# Reshaping a Minibinder's Interface with a Glyoxalase

The target is a glyoxalase from an Actinomycetes bacterium, and the sequence used here may be one domain of the protein.

Target sequence: MRLHHVNIAVHPDLLEAEMGFLAGCLGLSRLDPGPELAERARWYEFPDGSQVHLSRTTDPISTRPGHIALDVGDALDEIDQRLVAAGLSPQRQQGREPAVSLVSDPAGHLWELRAPD

The binder is an 82-residue helical minibinder.

Starting design: QSRLTRLVREFVEENEEELREEIKKVELSGLQELAERFAERFRERYGGDLSEREMQIAKPLIGVIFLIAYQEYEDEERARRQ

Structure prediction before any mutation:
Amino acid sequence: MRLHHVNIAVHPDLLEAEMGFLAGCLGLSRLDPGPELAERARWYEFPDGSQVHLSRTTDPISTRPGHIALDVGDALDEIDQRLVAAGLSPQRQQGREPAVSLVSDPAGHLWELRAPD
Amino acid sequence: QSRLTRLVREFVEENEEELREEIKKVELSGLQELAERFAERFRERYGGDLSEREMQIAKPLIGVIFLIAYQEYEDEERARRQ
């Protein structure tokens, strides 16, 4: 058993910013969903083949959100720098081992970015 | 595609040559400030019609556009050196 994908609901006004977060900050590759889905589907792939799918919603962000945690290998400092460059606010957690940063993406969802155990 | 996203993309397109030249002059650490200056010019261009909420939405979009353009420039430079 392994994770196939997660779905992230995004307000339409924030969709392009969220796509840029996935591609530019996290470095994910965009997948071609094929011609039937190309107009609507926004799919991204991690190096291990698991995926993020963006869907659209006008619903408000839940007050009890889960979060996604990524093992980013040795790239935590580099990703934090990309996040800051994009105007996002990664919060390096003081005293944590392994190193951890928390960040809200443009859509308002929480991510945990961590060094390996 | 939202109307705000279209306005941001149109403004970026109108200033594409300047954006490319300015990106060549900064390192990653300077990119946020460059994007913030561009966001203020966007506000000035559309100013009477943009709310504070709309600027809060436009700023992260401008930020990721600049980051991706910077990464594309870095990739082009790396390819030339090979």
């Amino acid at each position: 058993m392994r994770l196939h994908h997660v779905n992230i609901a995004v307000h339409p006004d924030l969709l392009e910013a969220e796509m840029g977060f996935l591609a530019g900050c996290l470095g994910l590759s965009r997948l071609d969903p094929g011609p039937e889905l190309a107009e609507r589907a926004r799919w991204y792939e991690f190096p291990d083949g698991s995926q993020v799918h963006l869907s659209r919603t006008t619903d408000p962000i839940s007050t009890r959100p889960g979060h996604i945690a990524l093992d980013v290998g040795d790239a935590l400092d580099e990703i934090d720098q990309r996040l800051v460059a994009a105007g996002l606010s990664p919060q390096r957690q003081q005293g944590r081992e392994p190193a951890v940063s928390l960040v809200s993406d443009p859509a308002g969802h929480l991510w945990e970015l961590r060094a390996p155990d | 595609q939202s109307r705000l996203t279209r306005l941001v993309r149109e403004f970026v397109e109108e200033n594409e040559e300047e954006l490319r030249e300015e990106i060549k002059k900064v390192e990653l650490s300077g990119l946020q400030e460059l994007a913030e200056r561009f966001a203020e010019r966007f506000r000035e261009r559309y100013g009477g019609d943009l709310s504070e909420r709309e600027m809060q939405i436009a700023k992260p979009l401008i930020g990721v556009i600049f980051l991706i353009a910077y990464q594309e420039y870095e990739d082009e430079e790396r390819a030339r050196r090979q």

The site on the target spans two helical stretches, Pro12 to Cys25 and Gln81 to Ala86, together with the loop residues Gly87, Leu88, Ser89 and Pro106.

Each trial makes one or more substitutions in the incumbent, the best design so far, and is judged against it. The structures and binding effects, however plausible, are computed rather than measured.

## Trial 1: Gln71Val

Modeling suggests that, upon Gln71Val, the binder loses much of its affinity for the target. Gln71, on the binder's third helix, rests against the target's Gly24 and hydrogen-bonds to its backbone. Valine is shorter and its side chain cannot make that bond, which may explain why no reliable pose emerges. The starting design remains the incumbent.

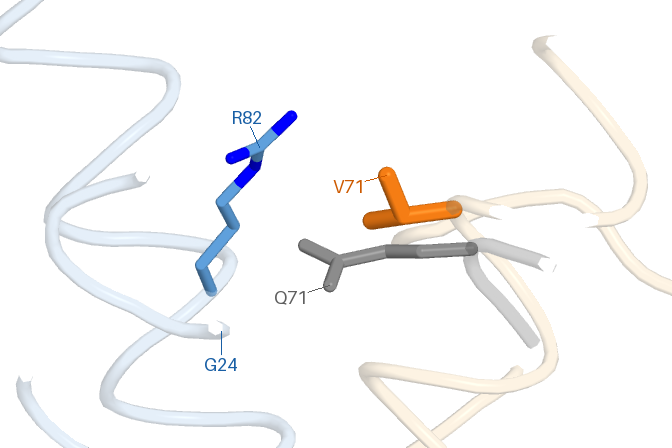
Gln71Val beside the target's Gly24 and Arg82, with the old side chain in gray, the new one in orange and target residues in blue. The close-ups each come from a single predicted structure, whose polar contacts are dashed; the description keeps to bonds found in a majority of the models.

## Trial 2: Leu61Asp

Introduced into the binder, Leu61Asp gives a predicted affinity that is severely compromised. Leu61, also on helix 3, packs against the target's Glu16 and Ala17. Aspartate removes hydrophobic surface and would put a negative charge near that glutamate. The modeled complex becomes uncertain, and the leucine stays.

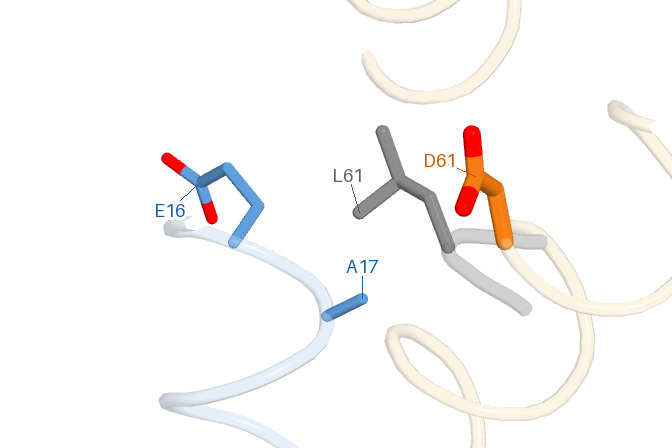
Leu61Asp with the target's Glu16 and Ala17.

## Trial 3: Pro60Ile

The predicted effect of Pro60Ile on binding is essentially null. On helix 3, isoleucine lies against the target's Pro106 just as proline does. Elsewhere, binder Arg53 gains a salt bridge to the target's Asp13, while binder Val64 loses touch with the target's Ala17. These shifts may offset each other, and the substitution is not kept.

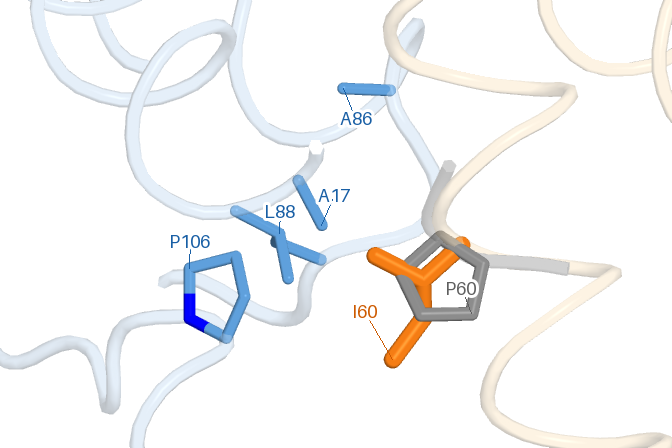
Pro60Ile among the target's Ala17, Ala86, Leu88 and Pro106.

## Trial 4: Gln32Ile

When introduced into this binder, Gln32Ile is predicted to impair binding greatly. Gln32, on helix 2, packs against the target's Val84 and Ala85 near the end of a helix. Such ends often expose backbone carbonyls, which may suit a flexible polar side chain better than a stiff hydrophobic one. The variant has no trustworthy placement and is dropped.

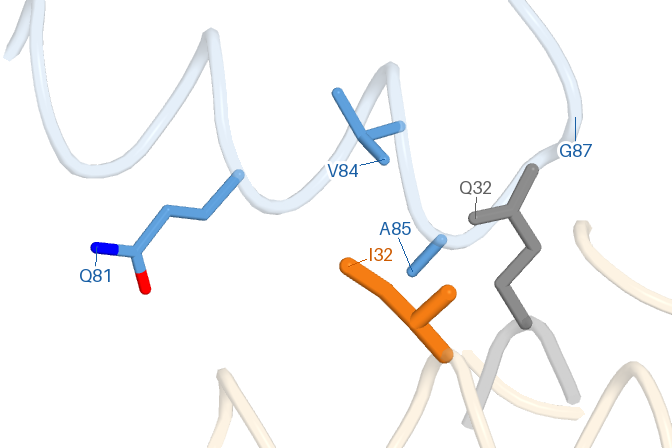
Gln32Ile near the target's Gln81, Val84, Ala85 and Gly87.

## Trial 5: Leu61Pro

With Leu61Pro, this binder is expected to grip the target far worse. Proline lacks leucine's reach toward the target's Glu16 and Ala17. It also has no backbone NH and would directly follow binder Pro60, probably distorting helix 3. No dependable complex is modeled, and the incumbent stands.

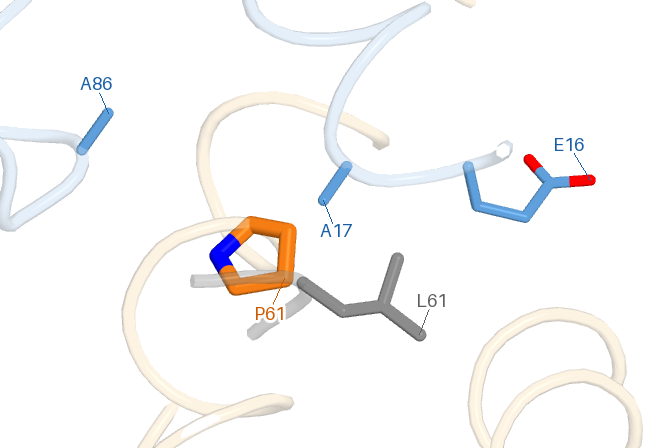
Leu61Pro with the target's Glu16, Ala17 and Ala86.

## Trial 6: Thr5Tyr/Leu31Asn

Modeling suggests a steep loss of affinity upon Thr5Tyr/Leu31Asn. Thr5, on helix 1, touches the target's Glu16, and Leu31, on helix 2, covers the target's Ala85. Tyrosine could crowd the first contact, while asparagine makes the second polar. With the pose in doubt and both changed at once, neither can be singled out. The pair is discarded.

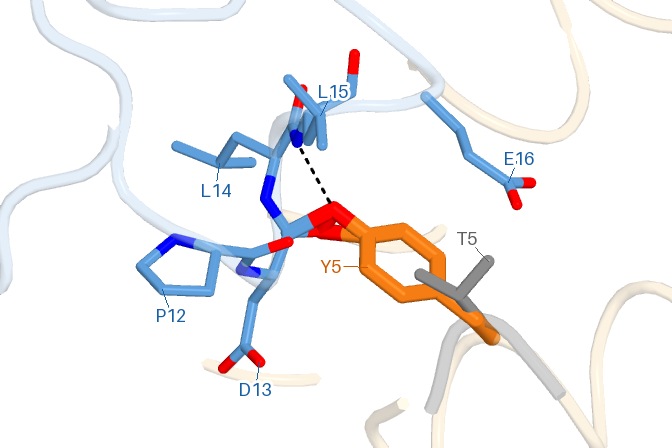
Thr5Tyr alongside target residues Pro12 through Glu16.

## Trial 7: Gln32Leu/Leu61Lys

Introduced together, Gln32Leu/Leu61Lys gives a computed affinity that is badly compromised. Leucine removes the polar tip beside the target's Val84 and Ala85. Lysine might seem a natural partner for the target's Glu16, but it replaces a compact hydrophobic group that also covers the target's Ala17. Either could account for the unresolved binding mode, and neither is retained.

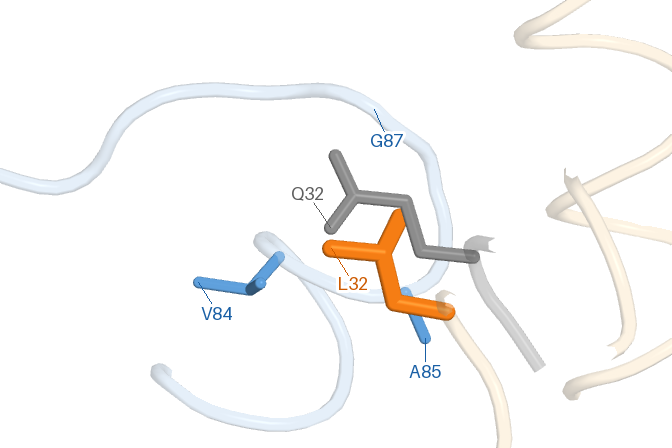
Gln32Leu beside the target's Val84, Ala85 and Gly87.

## Trial 8: Leu61Val

The predicted effect of Leu61Val is strongly unfavorable. Valine is hydrophobic, yet the binder again finds no convincing pose. Being shorter and branched near the backbone, it may fall short of the target's Glu16 and Ala17, and it is less at home in a helix. Leu61 stays, apparently valued for its shape as well as its hydrophobicity.

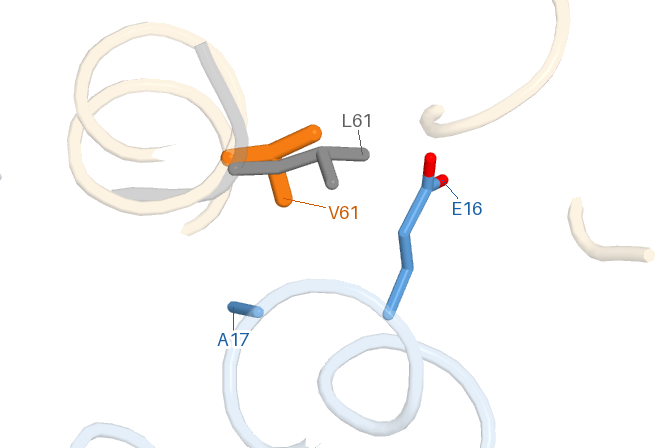
Leu61Val facing the target's Glu16 and Ala17.

## Trial 9: Pro60Asn

When introduced into this binder, Pro60Asn has no appreciable effect on predicted binding. Asparagine gives up the contact with the target's Pro106 and only grazes its Ala17, Ala86 and Gly87. This suggests that the binder's proline contributes little to the interface. The incumbent is unchanged.

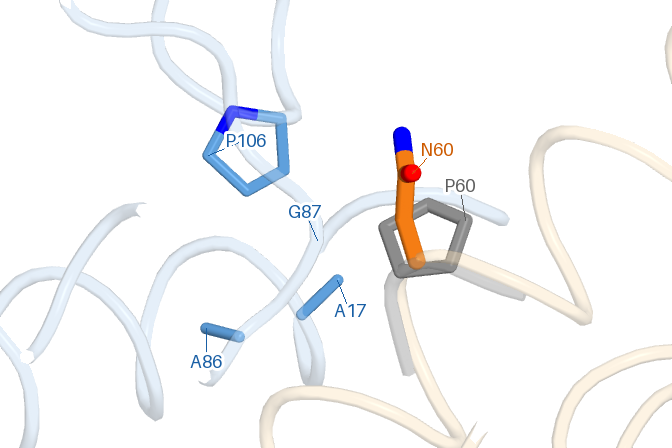
Pro60Asn amid the target's Ala17, Ala86, Gly87 and Pro106.

## Trial 10: Thr5Val/Ile57Leu

With Thr5Val/Ile57Leu, the modeled grip on the target is much weaker. Valine removes the threonine hydroxyl near the target's Glu16. Leucine moves the branch point of Ile57, a helix 3 residue packed against the target's Asp13 and Leu14. Both changes look conservative, and the lack of a reliable structure leaves the large loss unexplained. The pair is set aside.

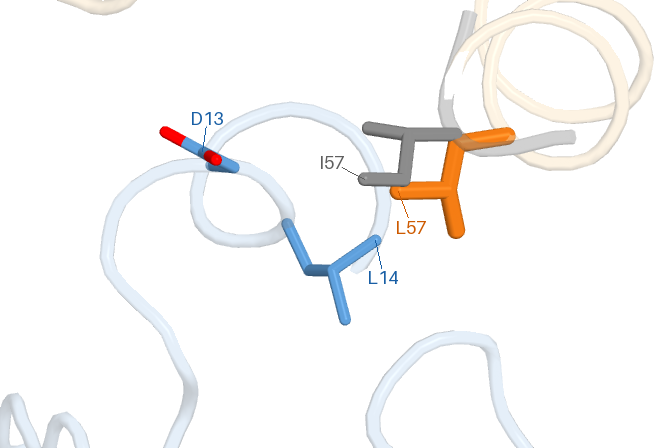
Ile57Leu next to the target's Asp13 and Leu14.

## Trial 11: Leu28Asp/Gln71Lys

Modeling suggests that, upon Leu28Asp/Gln71Lys, affinity falls sharply. Leu28, on helix 2, lies against the target's Gln81 and Ala85, where aspartate would offer charge in place of hydrophobic packing. Lysine replaces the amide bonded to the target's Gly24 and may be repelled by its Arg82. The variant cannot be placed with confidence, so the causes remain entangled and the incumbent holds.

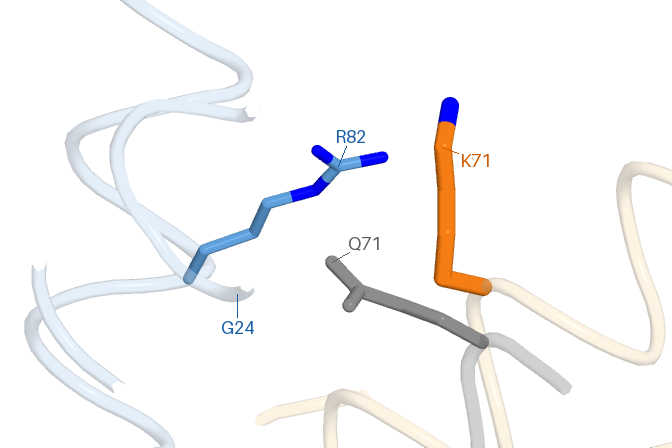
Gln71Lys near the target's Gly24 and Arg82.

## Trial 12: Gly30Glu

Introduced into the binder, Gly30Glu gives a predicted affinity that is conserved. Neither residue at this helix 2 position makes a lasting contact with the target. Glutamate generally favors helices more than glycine does, but no benefit shows here, and it is not adopted.

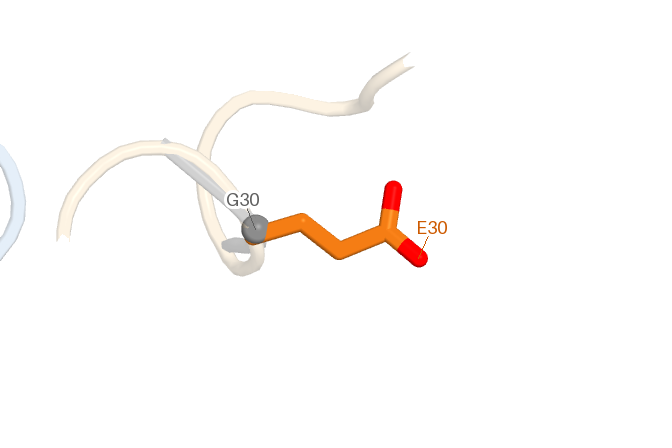
Gly30Glu, with no target residue close enough to be drawn.

## Trial 13: Leu28Ile/Glu74Lys

The predicted effect of Leu28Ile/Glu74Lys on binding is favorable. Isoleucine keeps leucine's contacts with the target's Gln81 and Ala85 and adds its Arg82, suggesting a closer fit along that helix. Position 74, on helix 3, has no persistent target contact before or after, although its charge reversal could act indirectly. The credit belongs to the pair, and this design becomes the incumbent.

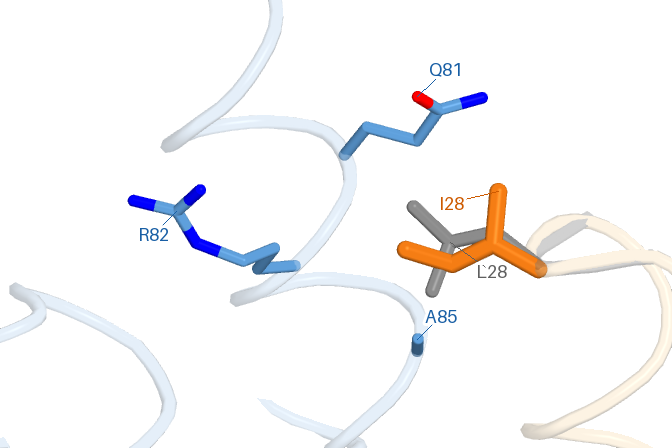
Leu28Ile against the target's Gln81, Arg82 and Ala85.

## Trial 14: Ser2Thr/Gln32Arg

When introduced into this binder, Ser2Thr/Gln32Arg improves predicted binding. In the N-terminal loop, threonine preserves serine's hydrogen bond and packing with the target's Asp13 and also reaches its Pro12.

Gln32 by now touches only the target's Ala85. Arginine keeps that contact, extends to the target's Gly87 and hydrogen-bonds to the backbone of its Val84 and Leu88, as suits a long donor at a helix end. Binder Leu67 also picks up the target's Ala86. Either substitution may contribute, and both join the incumbent.

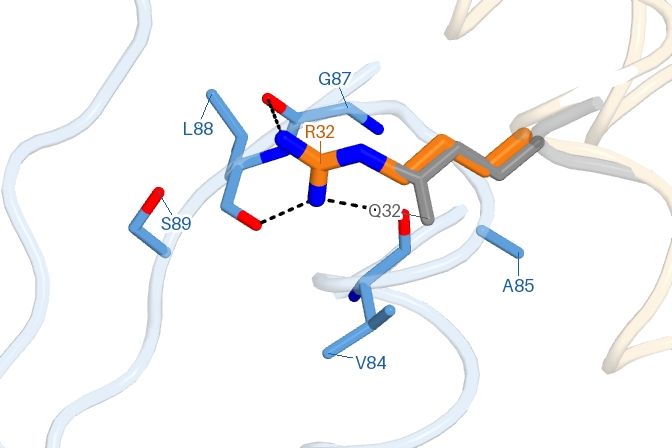
Gln32Arg with the target's Val84, Ala85, Gly87, Leu88 and Ser89.

## Trial 15: Gln1Arg/Val64Phe

With Gln1Arg/Val64Phe, this binder is predicted to grip the target far worse. At the N-terminus, a hydrogen bond to the target's Glu16 becomes a salt bridge. On helix 3, Val64 sits against the target's Ala17 and Gly20, and phenylalanine additionally reaches its Phe21, Cys25, Ala86, Leu88 and Pro106.

However, binder Arg32 loses its bond to the target's Val84, and binder Pro60 and Leu67 part from the target's Pro106 and Cys25, respectively. The ring may wedge the surfaces apart, though it is not tested alone. More contacts at one position need not mean a better interface, and the pair is rejected.

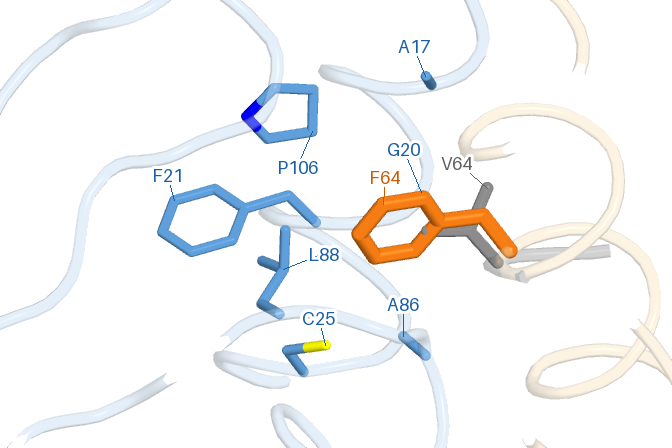
Val64Phe surrounded by the target's Ala17, Gly20, Phe21, Cys25, Ala86, Leu88 and Pro106.

## Trial 16: Ile28His/Pro60Ile

Modeling suggests that, upon Ile28His/Pro60Ile, the binder loses affinity. Histidine still meets the target's Gln81 and Arg82 but no longer its Ala85, while Ile60 maintains the contact with the target's Pro106. Binder Arg32 gains packing on the target's Val84 but loses its bond to Leu88, and binder Leu67 leaves the target's Ala86. Since Pro60Ile alone is neutral in the starting design, histidine is the likelier cause. Neither is carried forward.

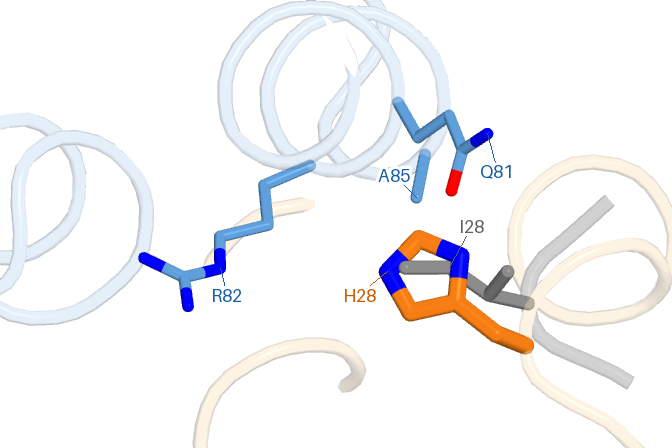
Ile28His beside the target's Gln81, Arg82 and Ala85.

## Trial 17: Pro60Leu

Introduced into the binder, Pro60Leu gives a computed affinity that is improved. Leucine retains the contact with the target's Pro106 and adds its Leu88, while binder Arg32 gains packing on the target's Val84. Neither isoleucine nor asparagine reaches Leu88 in the earlier designs, so leucine's shape may be what bridges these hydrophobic loop residues. This variant becomes the incumbent.

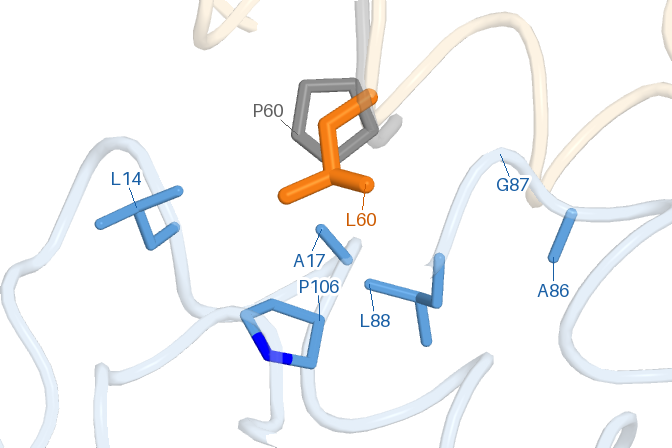
Pro60Leu among the target's Leu14, Ala17, Ala86, Gly87, Leu88 and Pro106.

## Trial 18: Arg9Leu/Gln71His

The predicted effect of Arg9Leu/Gln71His is unfavorable. On helix 1, leucine forfeits arginine's salt bridge to the target's Glu16 and finds no stable contact instead. Binder Gln1 also loses its hydrogen bond to that glutamate. Histidine preserves the packing and backbone bond at the target's Gly24 and adds a contact with its Arg82. The losses around Glu16 are thus the more plausible cause, though the pairing leaves this unproven. The incumbent stays.

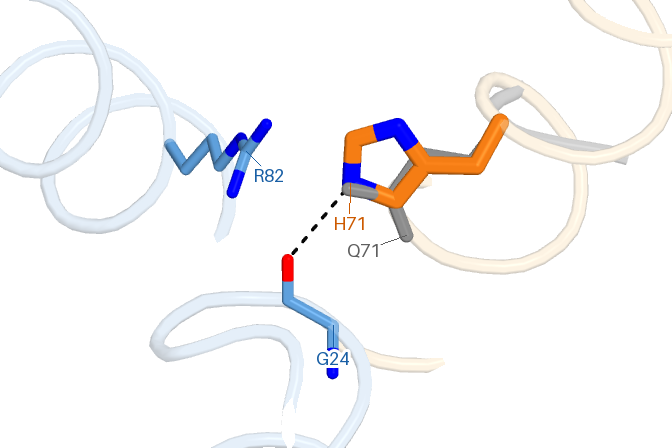
Gln71His with the target's Gly24 and Arg82.

## The resulting design

The best design overall comes from trial 17 and carries Ser2Thr/Leu28Ile/Gln32Arg/Pro60Leu/Glu74Lys. It is predicted to bind far better than the starting design, with a confidently modeled interface.

Final design: QTRLTRLVREFVEENEEELREEIKKVEISGLRELAERFAERFRERYGGDLSEREMQIAKLLIGVIFLIAYQEYKDEERARRQ

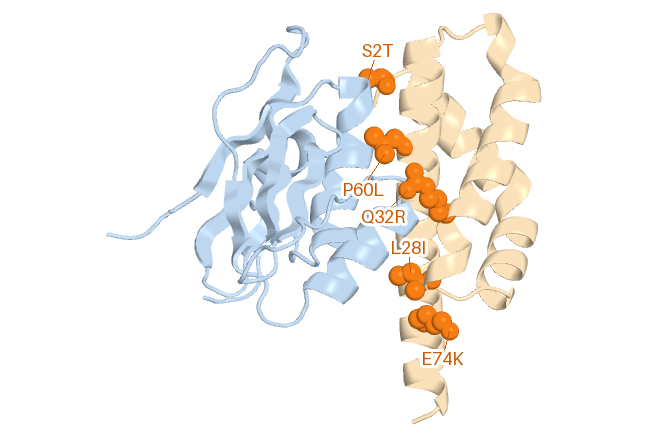
The whole final complex, with the target in pale blue, the binder in pale orange and the side chains that differ from the start as orange spheres.

## What this target wants from a binder

Along the binder's third helix, the predictions favor closely fitted aliphatic side chains. Leu61 covers the target's Glu16 and Ala17, and Leu60 spans its Leu88 and Pro106, with binder Ile57, Val64 and Leu67 completing the surface. Position 71 appears to need a hydrogen-bond donor that fits against the target's Gly24 backbone, as glutamine does.

On helix 2, they favor hydrophobic Ile28 and Leu31 over the target's Ala85, and a long polar residue at binder position 32, where arginine reaches the backbone of the target's Val84 and Leu88. Near the N-terminus, they favor polar partners for the target's acids: binder Thr2 for Asp13, and binder Gln1, Thr5 and Arg9 for Glu16.

The clearest things to avoid are a shorter, charged or helix-breaking residue at binder position 61, valine at 71 and isoleucine at 32. Paired trials also caution, less firmly, against an aromatic ring at 64, polar residues at 28 or 31, and losing the positive charge at 9.